Scientist: What surface does this nanobody cover on its target, a Penicillium CBM-cenC domain-containing protein?

Target: MALSACNVVSNPSFETGILNPWHASAVDVAKISNGTTAYSGNYFLNLQTAVGNRGNTISQSLKHLKPRSKYDFSVQVQMPSPSGSSYCSVYVYAGRNATVGAIASAQLFSFGEWTEVTGSYIARRDHDILNIVAACDSEDSSVTGNVLIDNISLTSGQCVWASD

Starting nanobody: QVQLVESGGGLVQAGGSLRLSCAASGIEFEDFDMGWYRQAPGKERELVAGIDSDGGDTYYADSVKGRFTISRDNAKNTVYLQMNSLKPEDTAVYYCAAILFDGGLTFYWGQGTQVTVSS

Predicted starting complex, target first:
Amino acid sequence: MALSACNVVSNPSFETGILNPWHASAVDVAKISNGTTAYSGNYFLNLQTAVGNRGNTISQSLKHLKPRSKYDFSVQVQMPSPSGSSYCSVYVYAGRNATVGAIASAQLFSFGEWTEVTGSYIARRDHDILNIVAACDSEDSSVTGNVLIDNISLTSGQCVWASD
Amino acid sequence: QVQLVESGGGLVQAGGSLRLSCAASGIEFEDFDMGWYRQAPGKERELVAGIDSDGGDTYYADSVKGRFTISRDNAKNTVYLQMNSLKPEDTAVYYCAAILFDGGLTFYWGQGTQVTVSS
């Protein structure tokens, strides 16, 4: 509740059980799953990557940003189990230019462990687009990988937590 | 075959400088954004600096802003990282990445070059 009030990301841990307001870059690649493997709560996102060692993206519109304010970003990500993939990468950015808008990126090598990926974002306007891209590299480029995503946070240091 | 070859790493005292280079072959270099990532022992590989395909826009992680400068020379298919005012916490293997945002995300990675900053 209090984290949700300071967090400008909607449905940040997928606890609604549906993807909205996140949008996926392709049909049927972003699936909400439930179970004991969730980082927090009961639900998490399972994002399938694309053939050719390419990624897929989830995106959402950010609203009510404070221009010129710094926001702290974090997300929990996991490679769920060994498959044809050698490693997977996550890249997080705002807007339409991934380099200019870069927030955070990491390459994952461990399976079955949640990894925190952190960064920072400076808002230029009261609205933007948040993008999270996942891609996996595999010897057989005709296969896809999966990256689990949970507990997304984008919070300003000026936000006062309602419960504390 | 895509190849990214880093060079310029080494041992340096705190406060010193190093310049890393990454020579690319086997790609249309001018179509790729380039990034420098670093990986300290026991940690995941993290983005430190990025530069878009035409060199017009750059990104820096908070921990290196004002100390590191990324640049590229598309005629030489090379990306650089100038590292000034080095600190022991900058110690890591530094990796060059070529990144294509073509409706997805494609990475090509170098083999890495060690940077060690002694106190």

Colleague: It covers a patch of strands and their neighboring loops. Numbering sequentially rather than by an antibody scheme, binder framework residues R45 and L47 pair backbones with target Q107 and S105. CDR2 lies against the target's T99 loop, while CDR3 reaches from Y91 to R54. All structures and outcomes here are computed, not measured. Each variant is compared with the template, the best design so far.

Scientist: What does E30D/L105M do?

Colleague: It is predicted to bind more tightly and becomes the template. Binder position 30, in CDR1, makes no lasting contact either way. In CDR3, methionine keeps leucine's backbone hydrogen bond to target G55 and its packing against V133 and A135, and also reaches Y91. The longer, flexible side chain may fit better, though neither change is isolated.

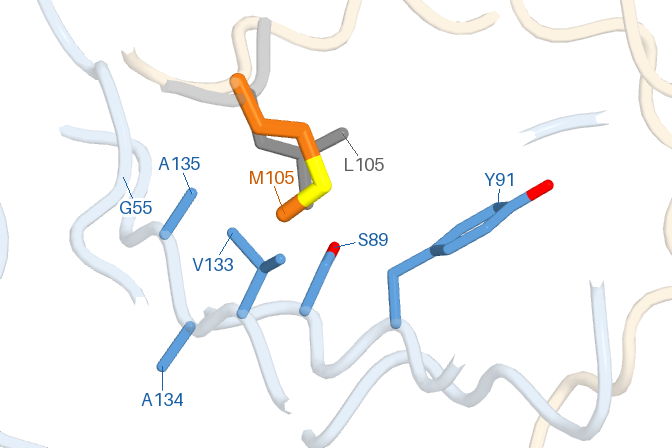
L105M near target G55, Y91, V133 and A135, with the old side chain gray, the new one orange and target residues blue. Each close-up shows one of several predicted models, with close polar atoms joined by dashes; some don't hold up in repeat predictions, and the text doesn't count them.

Scientist: And D102L/M105L/F107L, all in CDR3?

Colleague: Predicted binding is far weaker, with no reliable pose. In the template, D102 has a backbone hydrogen bond to target R54, and F107 rests on target S89. Since the starting design accommodates L105, losing the acid or the ring seems the likelier problem.

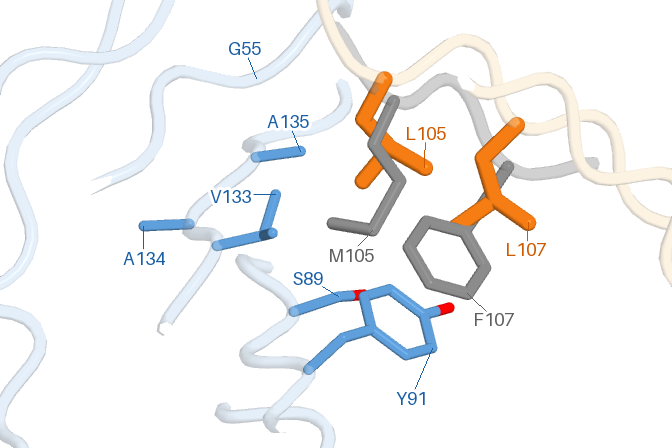
M105L and F107L among target G55, S89, Y91, V133 and A135.

Scientist: How about G50A/D102E/G103E?

Colleague: This variant is predicted to bind much more tightly, so it is the new template. E103 forms a salt bridge with target R54, which glycine only grazed, while E102 loses its steady contact. CDR2 position 50 still just brushes target T99. Binder F107 gains target Y91 and A135, as M105 lets go of A135 and W109 of Y87. Charge pairing and a reseated ring plausibly help, but the three changes share the credit.

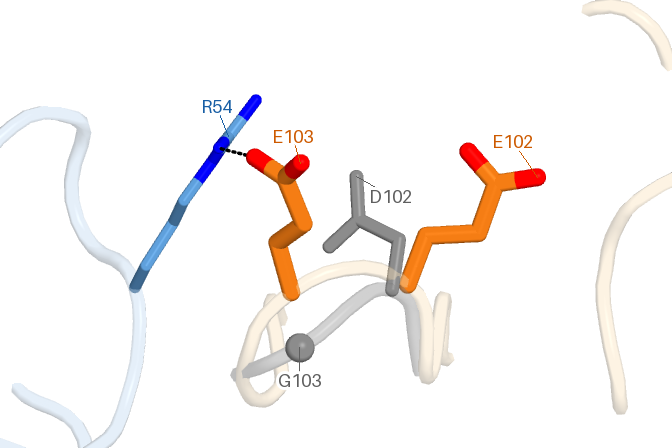
G103E and D102E beside target R54.

Scientist: What happens with D57V/E103W/M105Y?

Colleague: It is predicted to bind far more weakly, and its placement is uncertain. Tryptophan cannot make the salt bridge to target R54, tyrosine may crowd methionine's place against Y91 and V133, and valine replaces the CDR2 aspartate lying on V100. Any of these could be responsible.

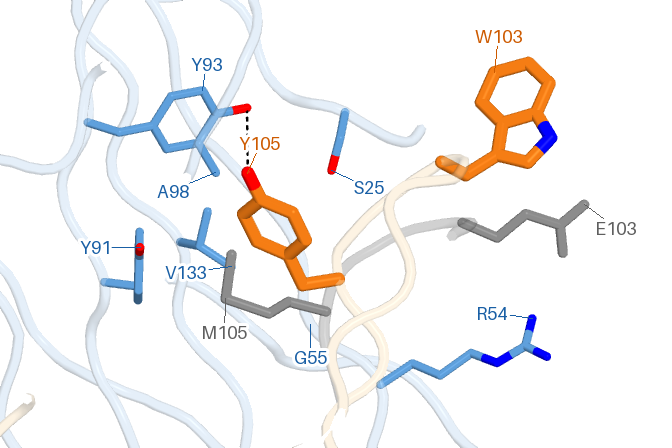
M105Y and E103W near target R54, G55, Y91, Y93 and V133.

Scientist: And Y59R/F101L?

Colleague: The model has it binding much more weakly, without a dependable pose. In the template's CDR2, Y59 lies on target A102 and hydrogen-bonds to the I103 backbone, while F101 in CDR3 covers target Y91 and A98. Both rings go at once, so their effects can't be separated.

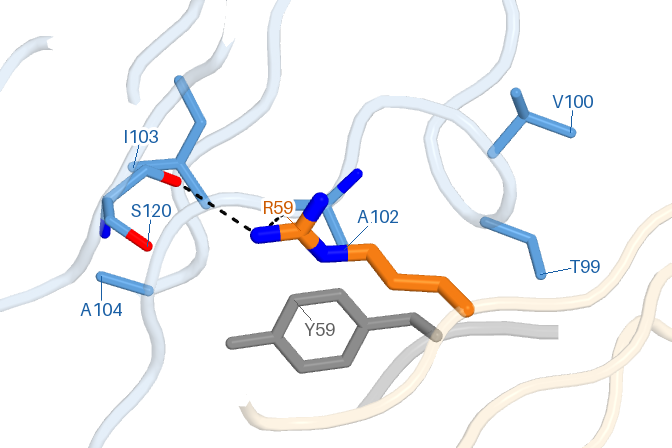
Y59R near target V100, A102, I103 and A104.

Scientist: What about I51T/Y59F/G104R?

Colleague: Much weaker binding is predicted. F59 packs against target A102 and I103 but lacks the hydroxyl for tyrosine's hydrogen bond. CDR3 glycine 104 only skimmed target G55, whereas arginine presses against the target's A50 and R54, possibly bringing like charges together. Binder position 51 hardly touches T99 either way.

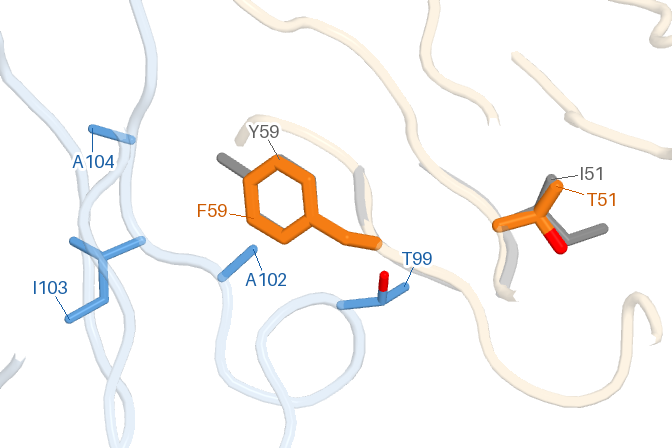
Y59F and I51T near target T99, A102, I103 and A104.

Scientist: What does G104D do alone?

Colleague: It is predicted to bind much more weakly. Aspartate packs against target G55 and binder Y59 picks up I103, so the contacts don't explain the loss. Since variants with either charge fare poorly here, the loop may need glycine's small size or backbone freedom.

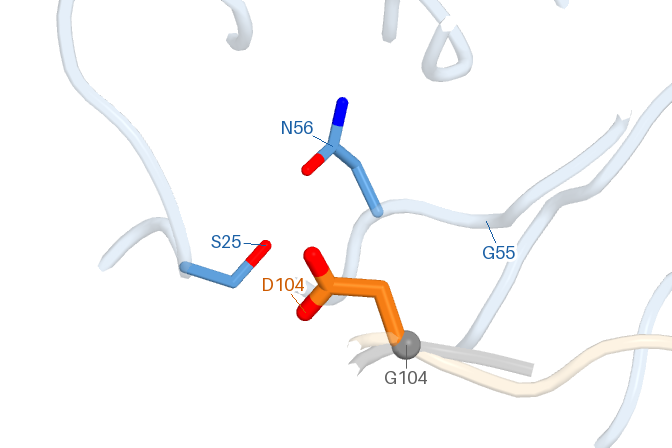
G104D beside target S25, G55 and N56.

Scientist: How does D33S/F101K/F107L fare?

Colleague: It should bind far more weakly, by the prediction, and no convincing pose emerges. The changes replace the CDR1 aspartate that hydrogen-bonds to target T99, put a charge by Y91 and A98, and remove the ring spanning S89, Y91 and A135. No single cause stands out.

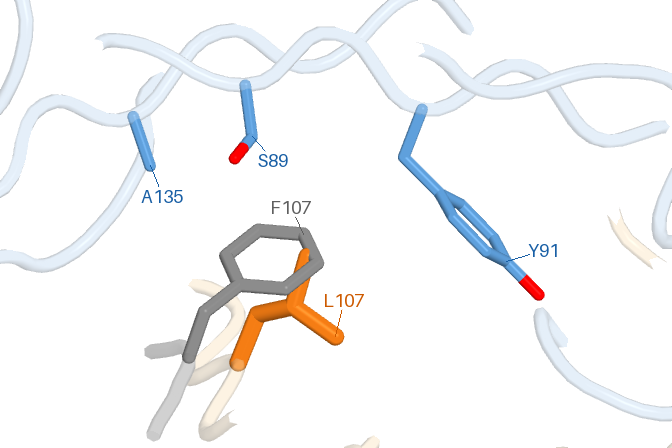
F107L by target S89, Y91 and A135.

Scientist: And D33S/D57S/T58V?

Colleague: This one is predicted to bind more weakly. S33 preserves the hydrogen bond to target T99, but S57 only grazes V100, where aspartate packed. V58 loses threonine's faint touch on T99, and binder L47 comes off target Y91. A looser CDR2 fit may be the cost.

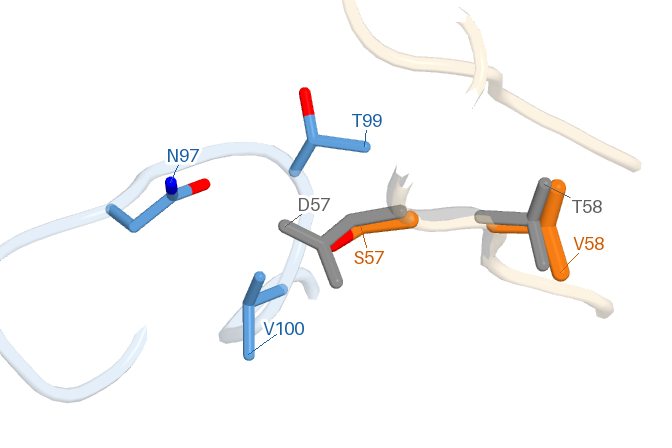
D57S and T58V near target N97, T99 and V100.

Scientist: What about F101S?

Colleague: Predicted binding is tighter, and it becomes the template. Serine gives up the ring's packing on target Y91 and A98, retaining only a light touch on A98. Elsewhere, binder Y59 gains packing on target I103, and framework W109 hydrogen-bonds to target D137. Perhaps the smaller residue lets the rest of the interface settle.

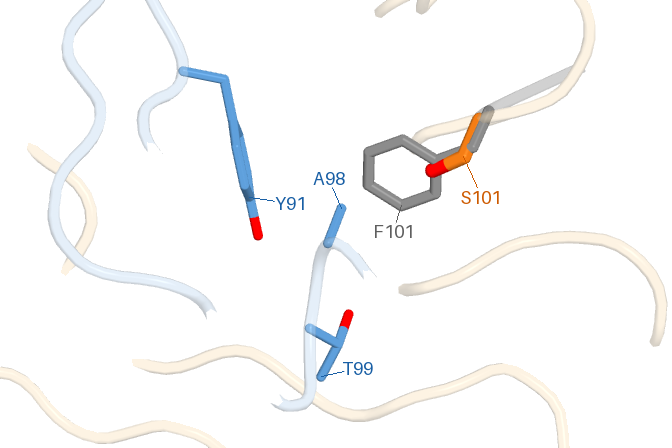
F101S near target Y91, A98 and T99.

Scientist: And S101L?

Colleague: It is predicted to bind far more weakly. Leucine packs on target A98 and binder M105 gains Y93, but the new Y59 and W109 contacts both disappear. Filling this spot may shift the binder. Size alone is not the explanation, since the larger phenylalanine costs less.

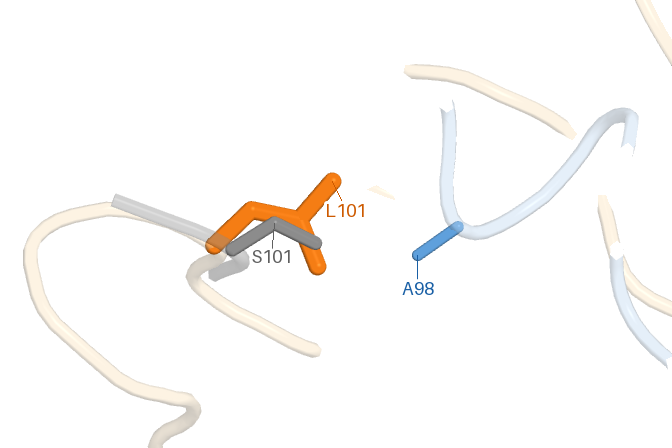
S101L beside target A98.

Scientist: What comes of D54E/M105L/F107L?

Colleague: Far weaker predicted binding, with no trustworthy pose. D54, in CDR2, has no regular target contact, whereas M105 and F107 together cover target S89, Y91, V133 and A135. Every variant with F107L has fared badly, suggesting that the flat ring matters, though other changes always accompany it.

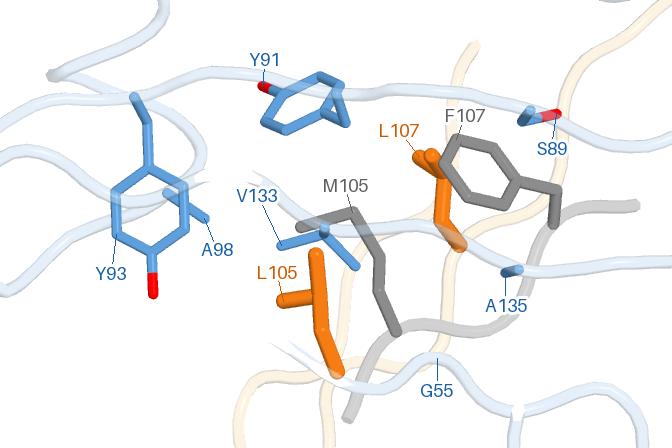
M105L and F107L among target S89, Y91, Y93, V133 and A135.

Scientist: How about G104L/T106W/F107R?

Colleague: This variant is expected to bind much more weakly and cannot be placed reliably. It adds bulk at two CDR3 positions that skim the target's G52 to G55 loop, and puts a charge where phenylalanine meets Y91 and A135. Both crowding and lost hydrophobic packing are plausible.

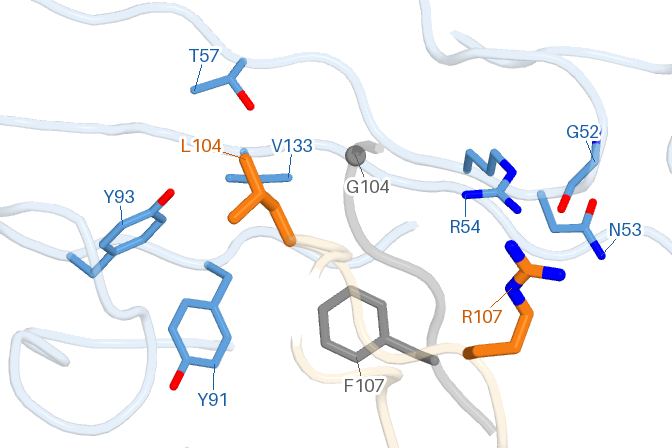
G104L and F107R, overlaid on the template's pose, near target N53, R54, Y91, Y93 and V133.

Scientist: And Y59Q by itself?

Colleague: It is predicted to bind far more weakly, leaving the pose uncertain. Glutamine can hydrogen-bond, but it is shorter and lacks the ring that lies on target A102 and I103. Together with the arginine and phenylalanine variants, this suggests the site wants tyrosine's ring and perhaps its hydroxyl too.

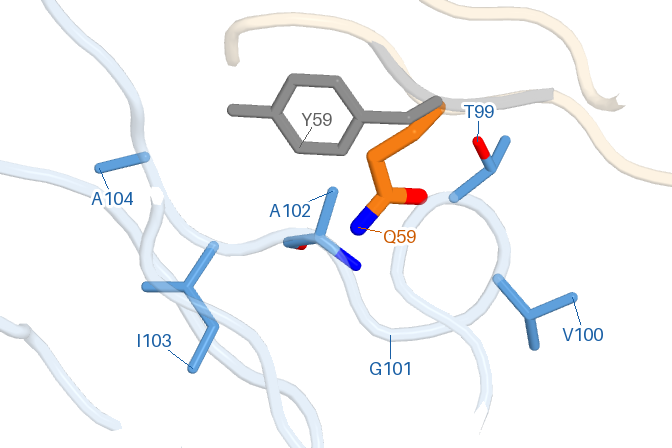
Y59Q, overlaid on the template's pose, near target V100, A102 and I103.

Scientist: What does S101N do?

Colleague: Predicted binding is about the same, so the template keeps serine. Asparagine likewise just brushes target A98. Binder I99 gains packing on target Y91, while Y59 loses it on I103. Either small polar residue seems to suit this position.

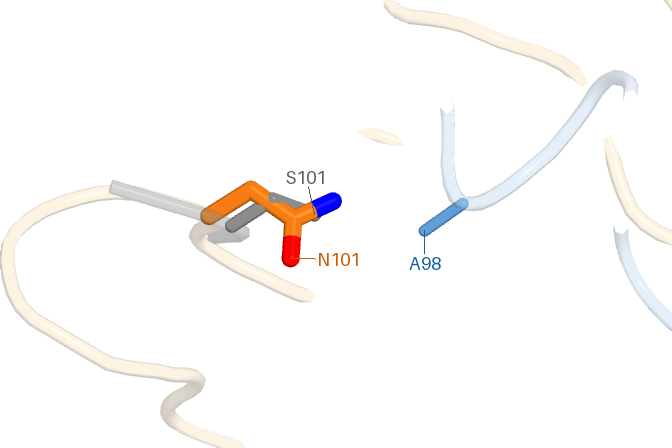
S101N beside target A98.

Scientist: And D57Y/M105H?

Colleague: The prediction is much weaker binding, with the pose unresolved. Tyrosine adds bulk against target V100, and histidine puts a rigid, polar ring where methionine meets Y91 and V133. Either could disturb the fit.

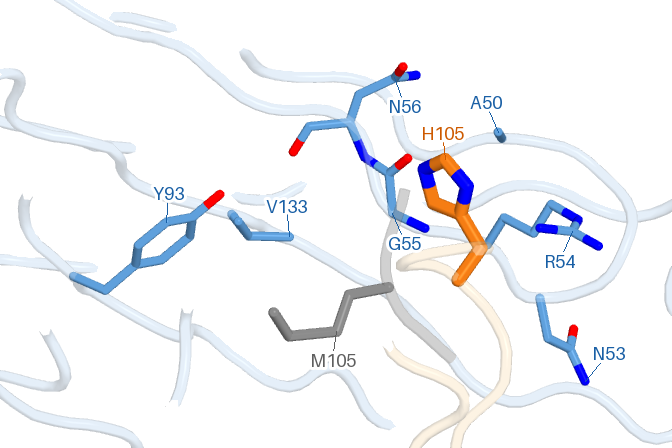
M105H, overlaid on the template's pose, near target R54, G55, Y93 and V133.

Scientist: What about T58S?

Colleague: Predicted binding is essentially unchanged, and the template stays. Threonine scarcely reaches target T99 and serine makes no steady contact, so this CDR2 methyl group appears to contribute little.

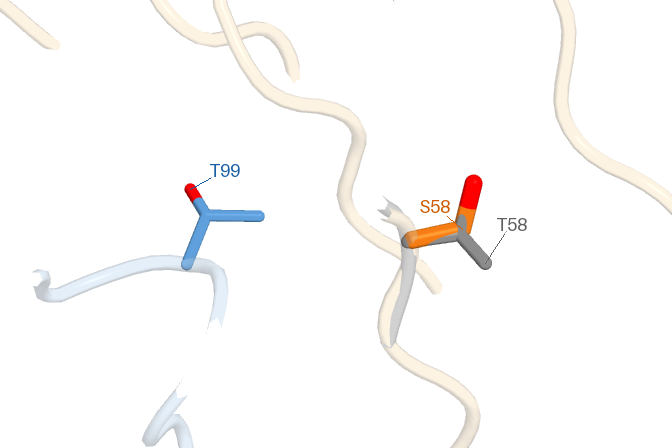
T58S near target T99.

Scientist: And D57N/T106V?

Colleague: It is predicted to bind much more weakly, and no clear pose forms. Both changes roughly preserve shape, but one removes the charge beside target V100, and the other a hydroxyl near G52, N53 and R54. Those polar groups may support the binder's loops, although the contacts don't show why.

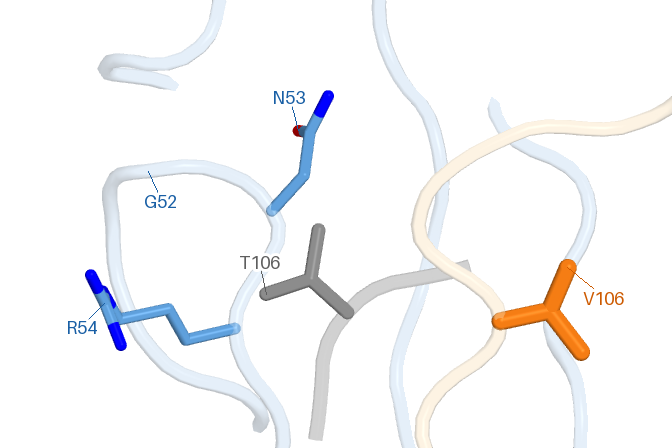
T106V, overlaid on the template's pose, near target G52, N53 and R54.

Scientist: Which design comes out best overall?

Colleague: The template carrying E30D/G50A/F101S/D102E/G103E/L105M. It is predicted to bind much more tightly than the starting nanobody, with a confidently modelled interface.

Final nanobody: QVQLVESGGGLVQAGGSLRLSCAASGIEFDDFDMGWYRQAPGKERELVAAIDSDGGDTYYADSVKGRFTISRDNAKNTVYLQMNSLKPEDTAVYYCAAILSEEGMTFYWGQGTQVTVSS

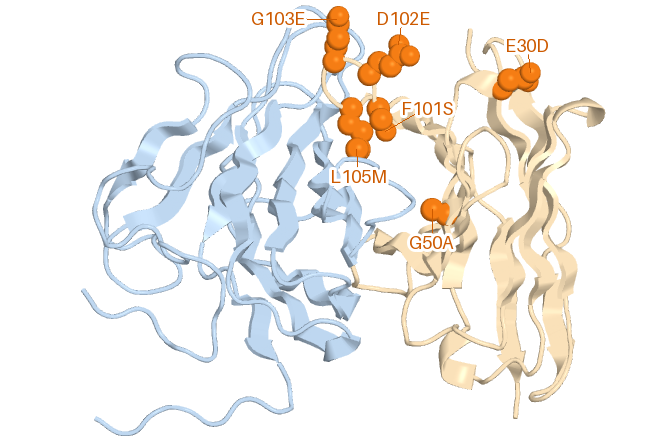
The final complex, with the target pale blue, the binder pale orange and side chains that differ from the start as orange spheres.

Scientist: So what does this target want from a binder?

Colleague: The predictions favor a framework that pairs with its exposed strand, through binder R45 and L47, supported by Y37 at target S105, D62 at K70 and W109 at D137. No variant changes those positions. Along the target's T99 to I103 stretch, they favor tyrosine at binder position 59, aspartate at 57 and a hydrogen-bonding residue at 33.

In CDR3, they favor a small polar residue at 101, glycine at 104, and flexible M105 with aromatic F107 over the hydrophobic patch around target Y91. Glutamates at 102 and 103 suit the neighborhood of target R54, though the final model shows backbone hydrogen bonds there rather than a salt bridge.

The changes to avoid, on these predictions, are leucine at 101, aspartate at 104 and glutamine at 59, each costly alone. Replacing D57 or F107, or putting a ring at 105, also looks unfavorable, though that evidence comes only from combined changes.